# Nanobody design against a Cryobacterium death-on-curing family toxin

The target was a type II toxin-antitoxin system death-on-curing family toxin from Cryobacterium.

Target sequence: MTAFLLPEQVLAIHDLQSSQPLRSEGALKGAVTRPQSAWSDQLLYPTTVAQAAVLLTSICQAQAFLDGNKRTAWVACDVFLTLNGLHLTQVSDDDVVALMHGISRGTRDVASVTEWISTHTTTNRSEP

Starting nanobody, numbered sequentially along the chain: EVQLVESGGGLVQAGGSLRLSCVASGITIGGSLMAWYRQPPGNERDWVATILLDIIGYADSVKGRFTVSRDNAKNTLYLQMNSLEPEDTATYYCWDRWRNIWGQGTLVTVSS

Here is the predicted structure of the unmutated complex.
């Protein structure tokens, strides 16, 4: 069963790295709960990777915080994946910047972000 | 020196309990993304549990039986393991995800 983040948990993640205030509680709640969106009792985003992509995209685009929206979105995505037994790997700082700029500008949709995350995540198995 | 050191492993009968400790030195773990992993004999490491602040996740195979916790005053991460099964036999490792530091592991053997 997937462990989802609550709005107050994402706020706590933001507060670990920024002193700037939350500007919109409603925008934060909407962004954080979107991975759990359902139609006819079925999740719209049925895989953990798709849910991570929606979380990343939604927090980044909601602009719920005065500052730190991209970084909060990135860290929340990392925490979400790790809570569910996956982790991001082989990701350079330049890769992150390019991804987050694409999300912020609206040139990357959820499907594109899902594919990106899929190719940069793995289980935490490392033994030969 | 920065270290994570696990302890508390041992031999236990099926249905028994153990509490593992991971003591950190050289770093403070209270604000970091910490996890427990286990490596069954001859297999790869499997995720067990993750904790950041009060945010906690468990693998389905241990949910309801294992509890992760942290004592910030002792700079220690814990894993309480109840209702142990032979399938829980593994070397257990703690991991600081953000610093990418692993402990050396502690062996848990659950006999039937």
């Amino acid at each position: 069963m997937t462990a989802f983040l609550l709005p107050e948990q994402v706020l706590a993640i933001h507060d670990l790295q920024s002193s700037q205030p939350l500007r919109s509680e409603g925008a934060l709640k909407g962004a954080v709960t979107r991975p759990q969106s359902a139609w006819s009792d079925q999740l719209l985003y049925p895989t953990t990777v798709a849910q991570a992509a929606v979380l990343l995209t939604s927090i980044c685009q909601a602009q719920a915080f005065l500052d730190g929206n991209k970084r909060t979105a990135w860290v929340a995505c990392d925490v979400f994946l790790t809570l569910n037994g996956l982790h991001l790997t082989q990701v350079s700082d330049d890769d992150v910047v390019a991804l987050m700029h694409g999300i912020s500008r609206g040139t990357r949709d959820v499907a594109s972000v899902t594919e990106w995350i899929s190719t940069h995540t793995t289980t935490n198995r490392s033994e030969p | 020196e920065v270290q994570l050191v696990e302890s508390g492993g041992g031999l236990v009968q099926a249905g028994g309990s153990l509490r593992l400790s991971c003591v950190a030195s050289g770093i403070t773990i209270g604000g970091s993304l910490m996890a427990w992993y286990r490596q069954p004999p001859g297999n790869e490491r499997d995720w067990v549990a993750t904790i950041l602040l009060d945010i906690i996740g468990y693998a389905d195979s241990v949910k309801g039986r294992f509890t992760v916790s942290r004592d910030n005053a002792k700079n220690t991460l814990y894993l309480q393991m109840n209702s142990l099964e032979p399938e829980d036999t593994a070397t257990y490792y703690c991991w600081d995800r953000w610093r990418n530091i692993w402990g050396q592991g502690t062996l848990v053997t659950v006999s039937s």

All structures and outcomes here were predicted by computer, and none was measured in the laboratory.

## T50->S

T50->S, in CDR2, ranked better than the starting design and became the parent. Serine lacks threonine's methyl group but retains its hydroxyl. Like threonine, it hydrogen-bonded to the backbone of target T82 and lay against T82 and L83, both in a helix. These unchanged contacts did not explain the gain.

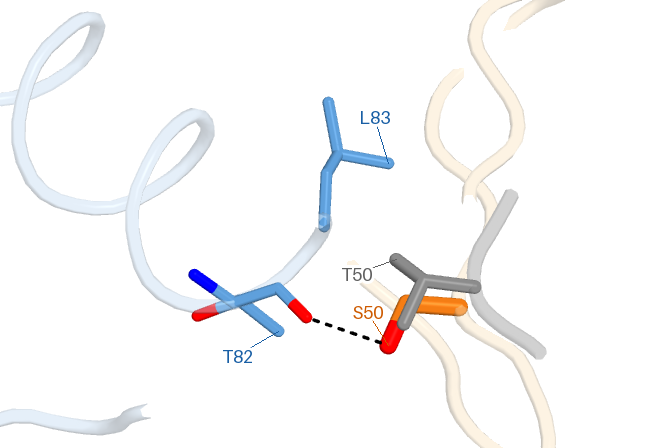
T50->S beside target T82 and L83, with the old side chain in gray, the new one in orange and target residues in blue. These views use one predicted model apiece and draw its polar contacts as dashes; the description keeps to bonds found in a majority of the models.

## L52->T + I55->T

With L52->T + I55->T in CDR2, the nanobody was predicted to bind more weakly, so the parent stayed. Position 52 left target I13 and V79 for L83. T55 kept its contact with L83 and hydrogen-bonded to target Q9, while binder L53 gained Q9 and lost L16. The new hydrogen bonding probably could not repay the loss of nonpolar cover.

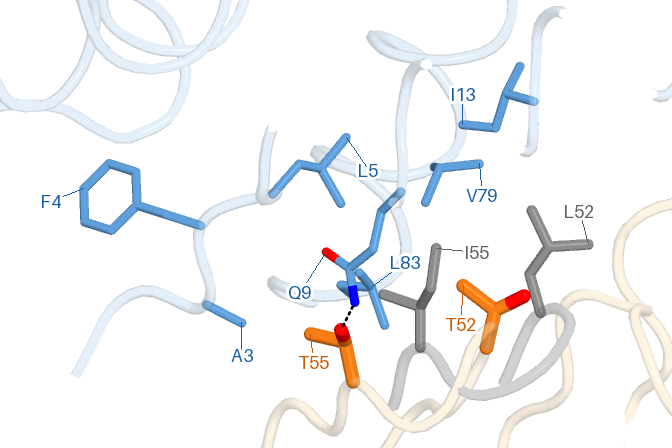
L52->T + I55->T, with target residues including Q9, I13, V79 and L83.

## G31->I + W98->F

G31->I in CDR1 + W98->F in CDR3 ranked far worse and was dropped. I31 made fuller contact with target L16 than glycine had. However, W98 had covered target V75 and V79 and hydrogen-bonded to D78, and F98 only grazed them. Phenylalanine is smaller and lacks the indole NH, making it the likelier cause, although neither substitution was tested alone.

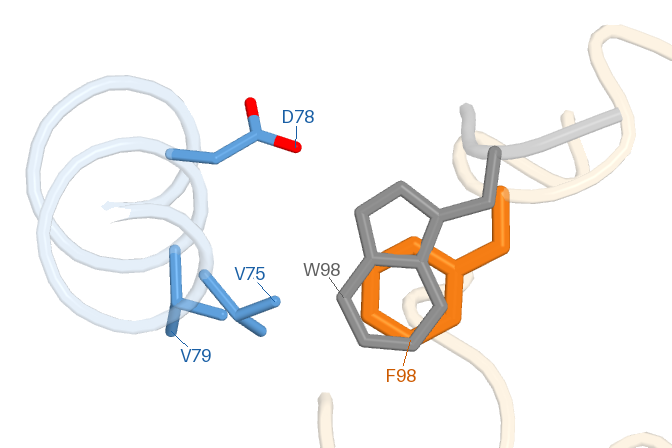
W98->F near target V75, D78 and V79.

## L52->V + L53->I

The CDR2 pair L52->V + L53->I was predicted to destabilize the complex greatly and was not kept. The shorter V52 held target V79 but lost I13, which I53 picked up alongside A12 and L16. Binder S50 lost its hold on target T82, and W98 traded V79 for L16. Side chains that branch close to the backbone may have seated the loop differently despite remaining hydrophobic.

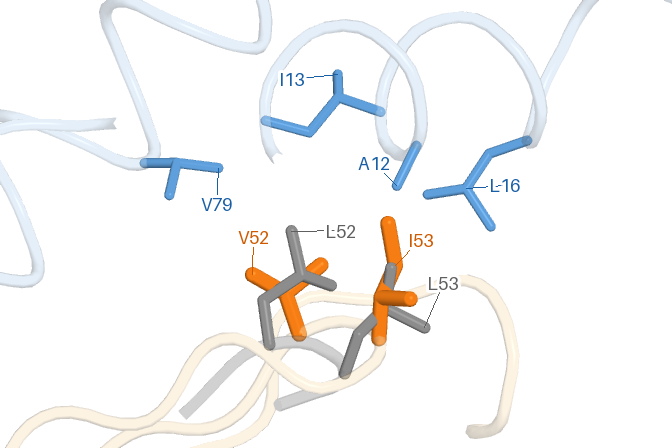
L52->V + L53->I facing target A12, I13, L16 and V79.

## R97->E

Reversing a CDR3 charge with R97->E ranked worse, leaving the parent unchanged. Arginine had formed a salt bridge with target D78 and rested against H87. Glutamate hydrogen-bonded to target T82 but put a negative charge next to D78, and binder S50 lost its backbone hydrogen bond to T82. Replacing attraction with repulsion was the likely cost.

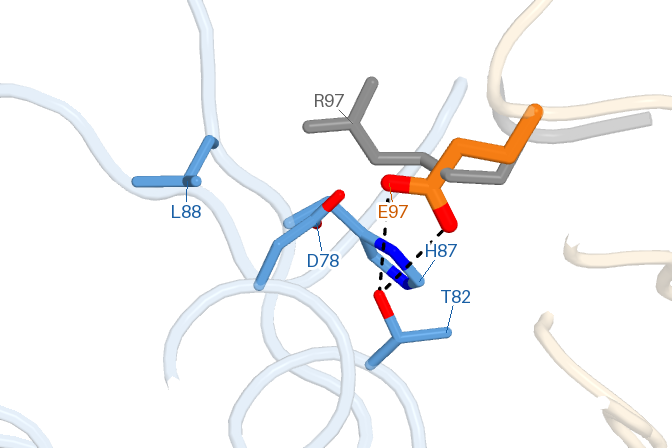
R97->E among target D78, T82, H87 and L88.

## G57->L

G57->L in CDR2 ranked far worse and was discarded. Glycine had only brushed target L83, and the leucine variant could not be placed reliably on the target. A branched, nonpolar side chain may have fitted poorly here, but there were no dependable contacts to confirm this.

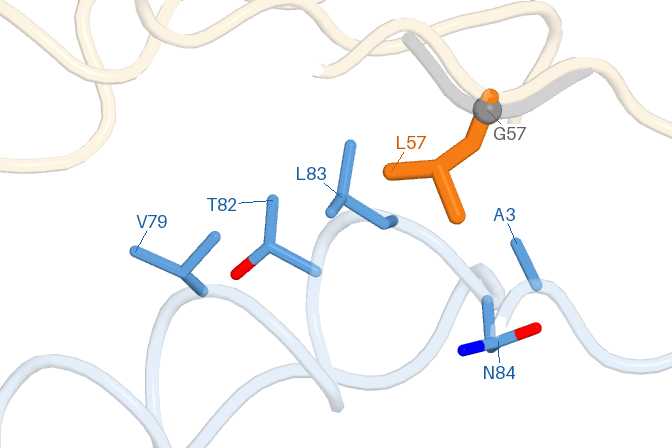
G57->L laid onto the parent's pose, near target A3, V79, T82, L83 and N84.

## G57->F

G57->F was predicted to bind far more weakly than the parent, which was retained. The light contact with target L83 again gave way to an uncertain binding arrangement. Together with the leucine result, this suggested that large hydrophobic groups did not suit position 57.

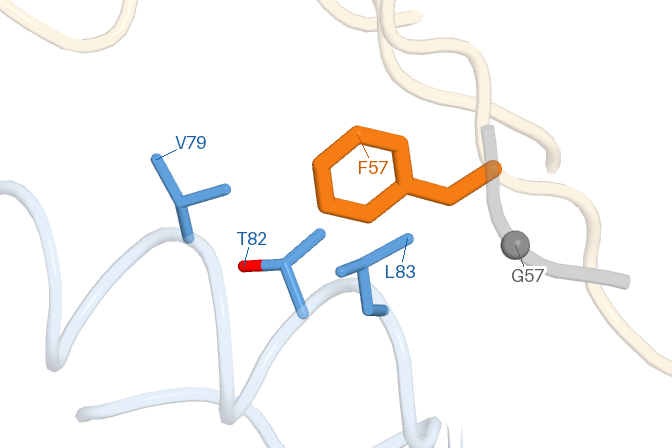
G57->F with target V79, T82 and L83.

## I55->M + G57->N

I55->M + G57->N in CDR2 was predicted to stabilize the complex greatly and became the new parent. The flexible methionine kept isoleucine's contacts with target Q9 and L83 and added I13. N57 reached target A3 and hydrogen-bonded to the backbone of L83. Contact with target L16 passed from binder L53 to W98.

Position 57 could therefore accommodate a side chain, and an amide may have suited it by pairing with backbone groups that leucine and phenylalanine could not satisfy. The gain could not be divided between the substitutions.

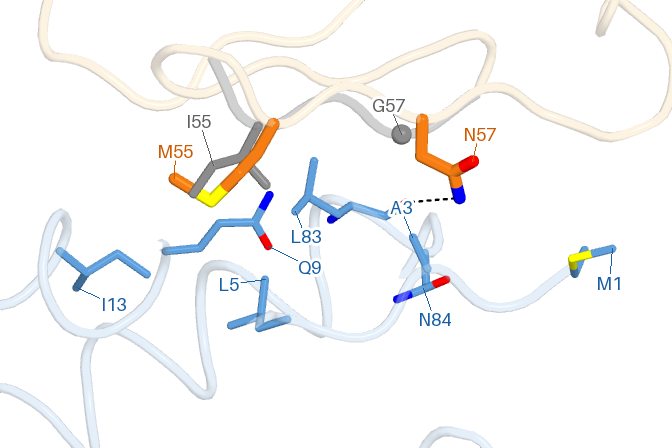
I55->M + G57->N, with target residues including A3, Q9, I13 and L83.

## G31->N + S32->A + S50->T + L52->F

Combining G31->N + S32->A in CDR1 with S50->T + L52->F in CDR2 ranked better, and this variant became the parent. N31 skimmed target L16 as glycine had, position 32 still had no consistent target contact, and the restored T50 made the same contacts as serine.

The clearest change was at position 52. Leucine had touched only target V79 in the parent, whereas phenylalanine spanned I13, L16 and V79. Binder N57 also settled against target L83, while M55 lost I13 and W98 lost L16. An aromatic ring bridging the hydrophobic helix faces was a plausible source of the gain, though it was not isolated.

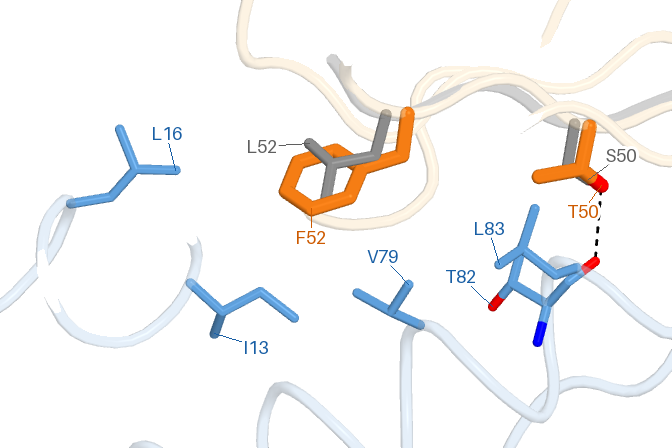
S50->T + L52->F against target I13, L16, V79, T82 and L83.

## N57->S + W95->R

N57->S in CDR2 + W95->R in CDR3 was predicted to bind much more weakly and was set aside. In the parent, N57 had hydrogen-bonded to target N84 and the backbones of M1 and L83, and had touched A3. The shorter serine kept only the interactions with L83. R95 made slight contact with target H87, where tryptophan had rested. Binder E44 and D60 also lost hydrogen bonds to target N124 and M1, respectively.

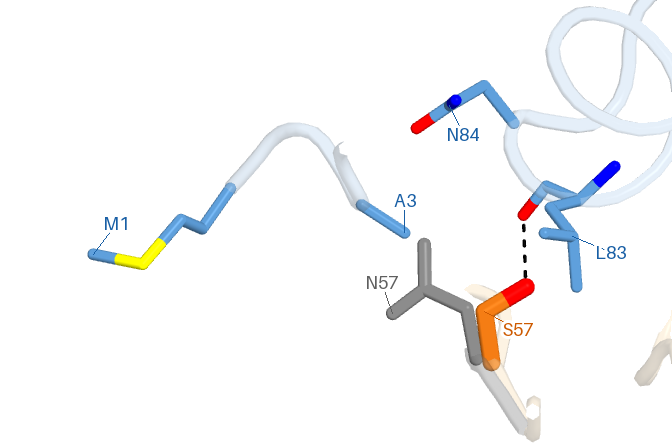
N57->S near target M1, A3, L83 and N84.

## W95->R

On its own, W95->R ranked worse and was not adopted. The tryptophan contact with target H87 disappeared, and the arginine lay against target R125, bringing positive charges together. Losing the aromatic contact probably hurt, perhaps compounded by repulsion. The drop was smaller than with N57->S included, suggesting that serine had carried its own cost.

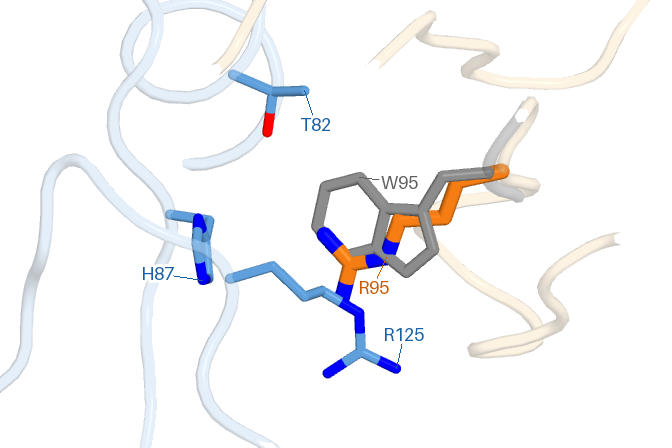
W95->R with target T82, H87 and R125.

## T50->Q + F52->Y + R97->T + N100->Q

T50->Q + F52->Y in CDR2, together with R97->T + N100->Q in CDR3, ranked far worse, and the parent stood. No trustworthy complex emerged. The substitutions lengthened the residue beside target T82, added a hydroxyl at the hydrophobic I13, L16 and V79 patch, and removed the charge that paired with D78. Any of these could have mattered, whereas binder N100 had made no lasting target contact.

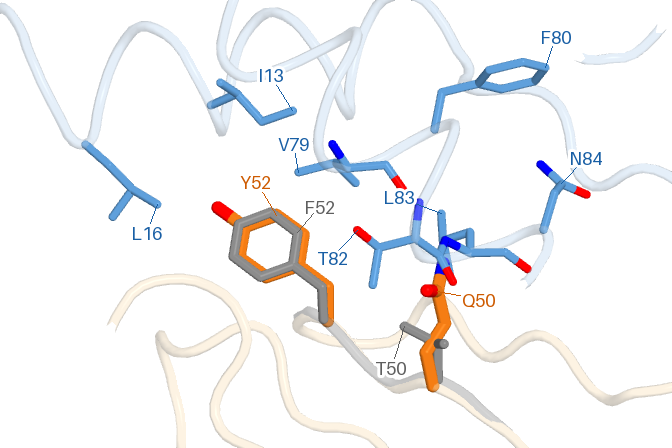
T50->Q + F52->Y laid onto the parent's pose, with target residues including I13, L16, V79, T82 and L83.

## L33->F + T50->D + F52->W + N57->Y

L33->F in CDR1 with T50->D + F52->W + N57->Y in CDR2 was predicted to destabilize the complex severely and was rejected. The nanobody's placement became uncertain. The parent's residues had fitted around target V79, T82 and L83, so larger rings may have crowded that helix. Aspartate also could not normally donate threonine's hydrogen bond to the T82 backbone. No single cause could be identified.

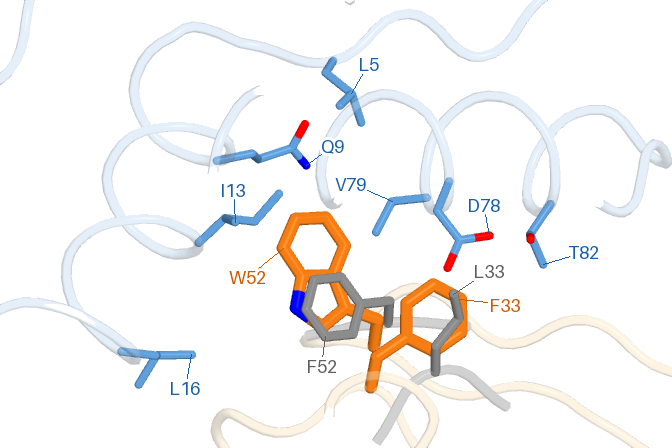
L33->F + F52->W, with target residues including I13, L16, V79 and T82.

## M34->L + M55->F + R97->L + N100->G

M34->L (CDR1) + M55->F (CDR2) + R97->L + N100->G (both CDR3) ranked far worse and was not carried forward. Its orientation on the target was unresolved. Binder M34 and N100 had lacked stable target contacts, but M55 had lain against target Q9 and L83, where a rigid ring might fit less well. Leucine could replace neither R97's salt bridge to target D78 nor its hydrogen bond to the L88 backbone. These were possible causes only.

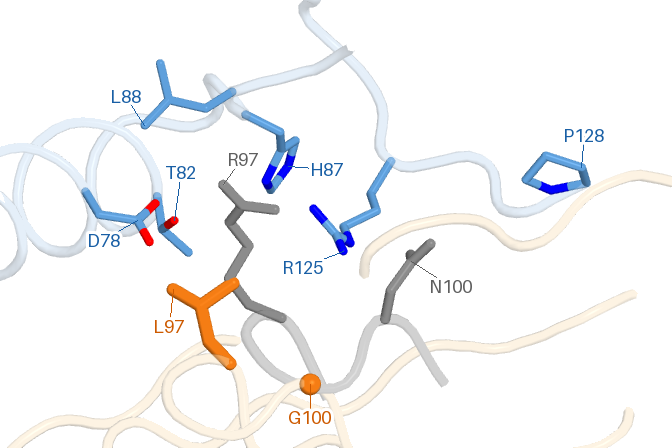
R97->L + N100->G, with target residues including D78, T82, H87 and L88.

## L33->T

The CDR1 substitution L33->T was predicted to bind more weakly, so leucine stayed. Leucine had covered target V79 and T82, while threonine reached only T82. Binder E44 and R97 also lost hydrogen bonds to target N124 and the L88 backbone, although M55 gained contact with L5. The smaller, more polar side chain probably left V79 less well buried.

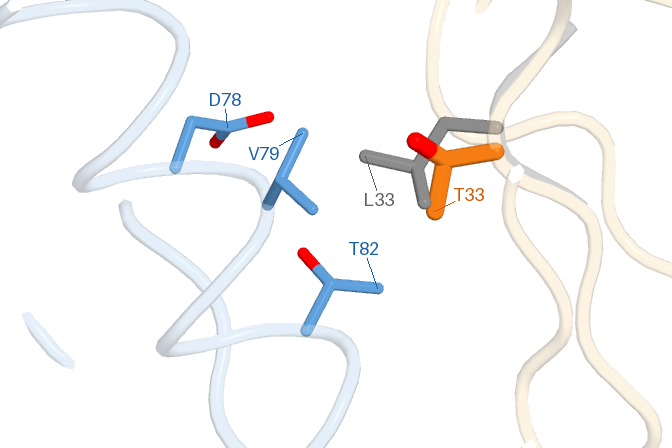
L33->T beside target D78, V79 and T82.

## T50->M + N57->S

T50->M + N57->S in CDR2 ranked far worse and did not replace the parent. Methionine still touched target T82 and L83 but had no hydroxyl for the T82 backbone. S57 took over that bond, while asparagine's hydrogen bonds to target M1, L83 and N84 were lost. Framework W47 shifted from target L83 and N84 to H87. Both substitutions may have disturbed the polar anchoring around this helix end.

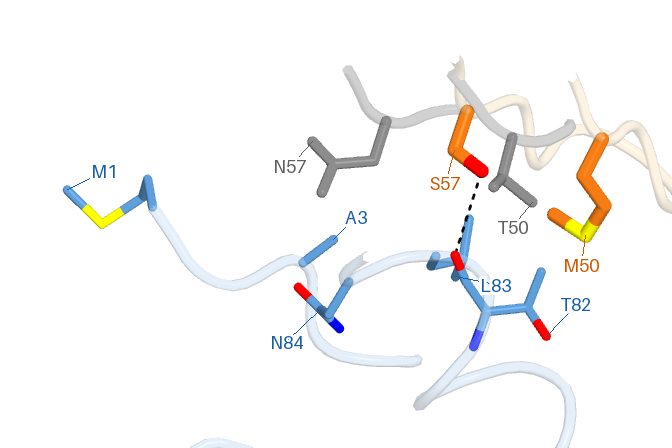
T50->M + N57->S with target M1, A3, T82, L83 and N84.

## N31->G + I56->P

N31->G in CDR1 + I56->P in CDR2 was predicted to destabilize the complex, and the parent was kept. The original residues had only marginal contacts, with target L16 and L83 respectively, and their replacements had no persistent ones. Binder M55 moved from target L83 to A3, F52 gained L83, and R97 lost its bond to the L88 backbone. Proline may have reshaped CDR2, but the effect of glycine could not be separated.

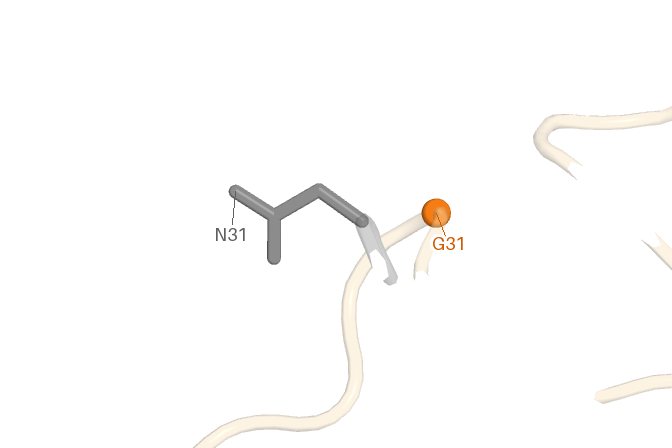
N31->G with the parent laid onto the variant's pose, and no target residue near enough to be drawn.

## The best design and what the target favored

The best design arose from G31->N + S32->A + S50->T + L52->F. Relative to the start it carried G31->N + S32->A + L52->F + I55->M + G57->N, with position 50 back at threonine. It ranked far better than the starting nanobody, and its interface was predicted with confidence.

Final sequence: EVQLVESGGGLVQAGGSLRLSCVASGITIGNALMAWYRQPPGNERDWVATIFLDMINYADSVKGRFTVSRDNAKNTLYLQMNSLEPEDTATYYCWDRWRNIWGQGTLVTVSS

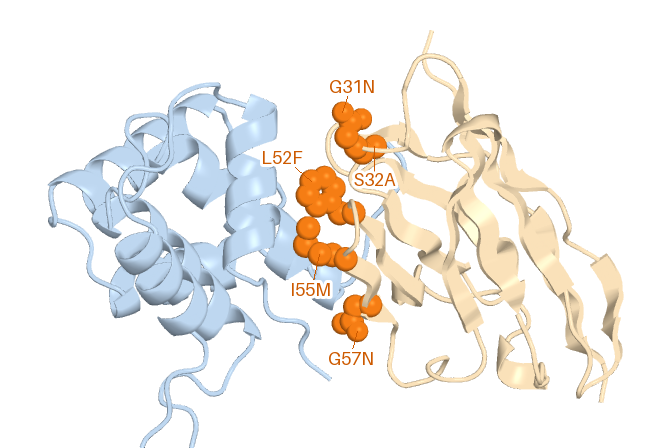
The whole final complex, with the target in pale blue, the nanobody in pale orange and side chains that differ from the start as orange spheres.

The predictions favored hydrophobic cover of the target's helical surface. Binder L33 lay over target V79 and T82, F52 spanned I13, L16 and V79, and the flexible M55 met Q9 and L83. W98 supplied both a broad ring for target V75 and V79 and a hydrogen bond to D78. Framework W47 covered target L83, N84 and G85, but was never varied.

Around that surface, the preferred designs had well-placed polar groups: a small hydroxyl residue at binder position 50 for the target T82 backbone, asparagine at 57 for N84 and the M1 and L83 backbones, and arginine at 97 for D78. Tryptophan at 95 was preferred to arginine beside target H87.

Single substitutions argued against leucine or phenylalanine at binder position 57, a negative charge at 97, arginine at 95 and threonine at 33. With less certainty, because they came in combinations, the predictions also disfavored shrinking positions 52, 57 or 98, placing long or charged side chains at 50, introducing proline at 56, and enlarging several interface residues at once.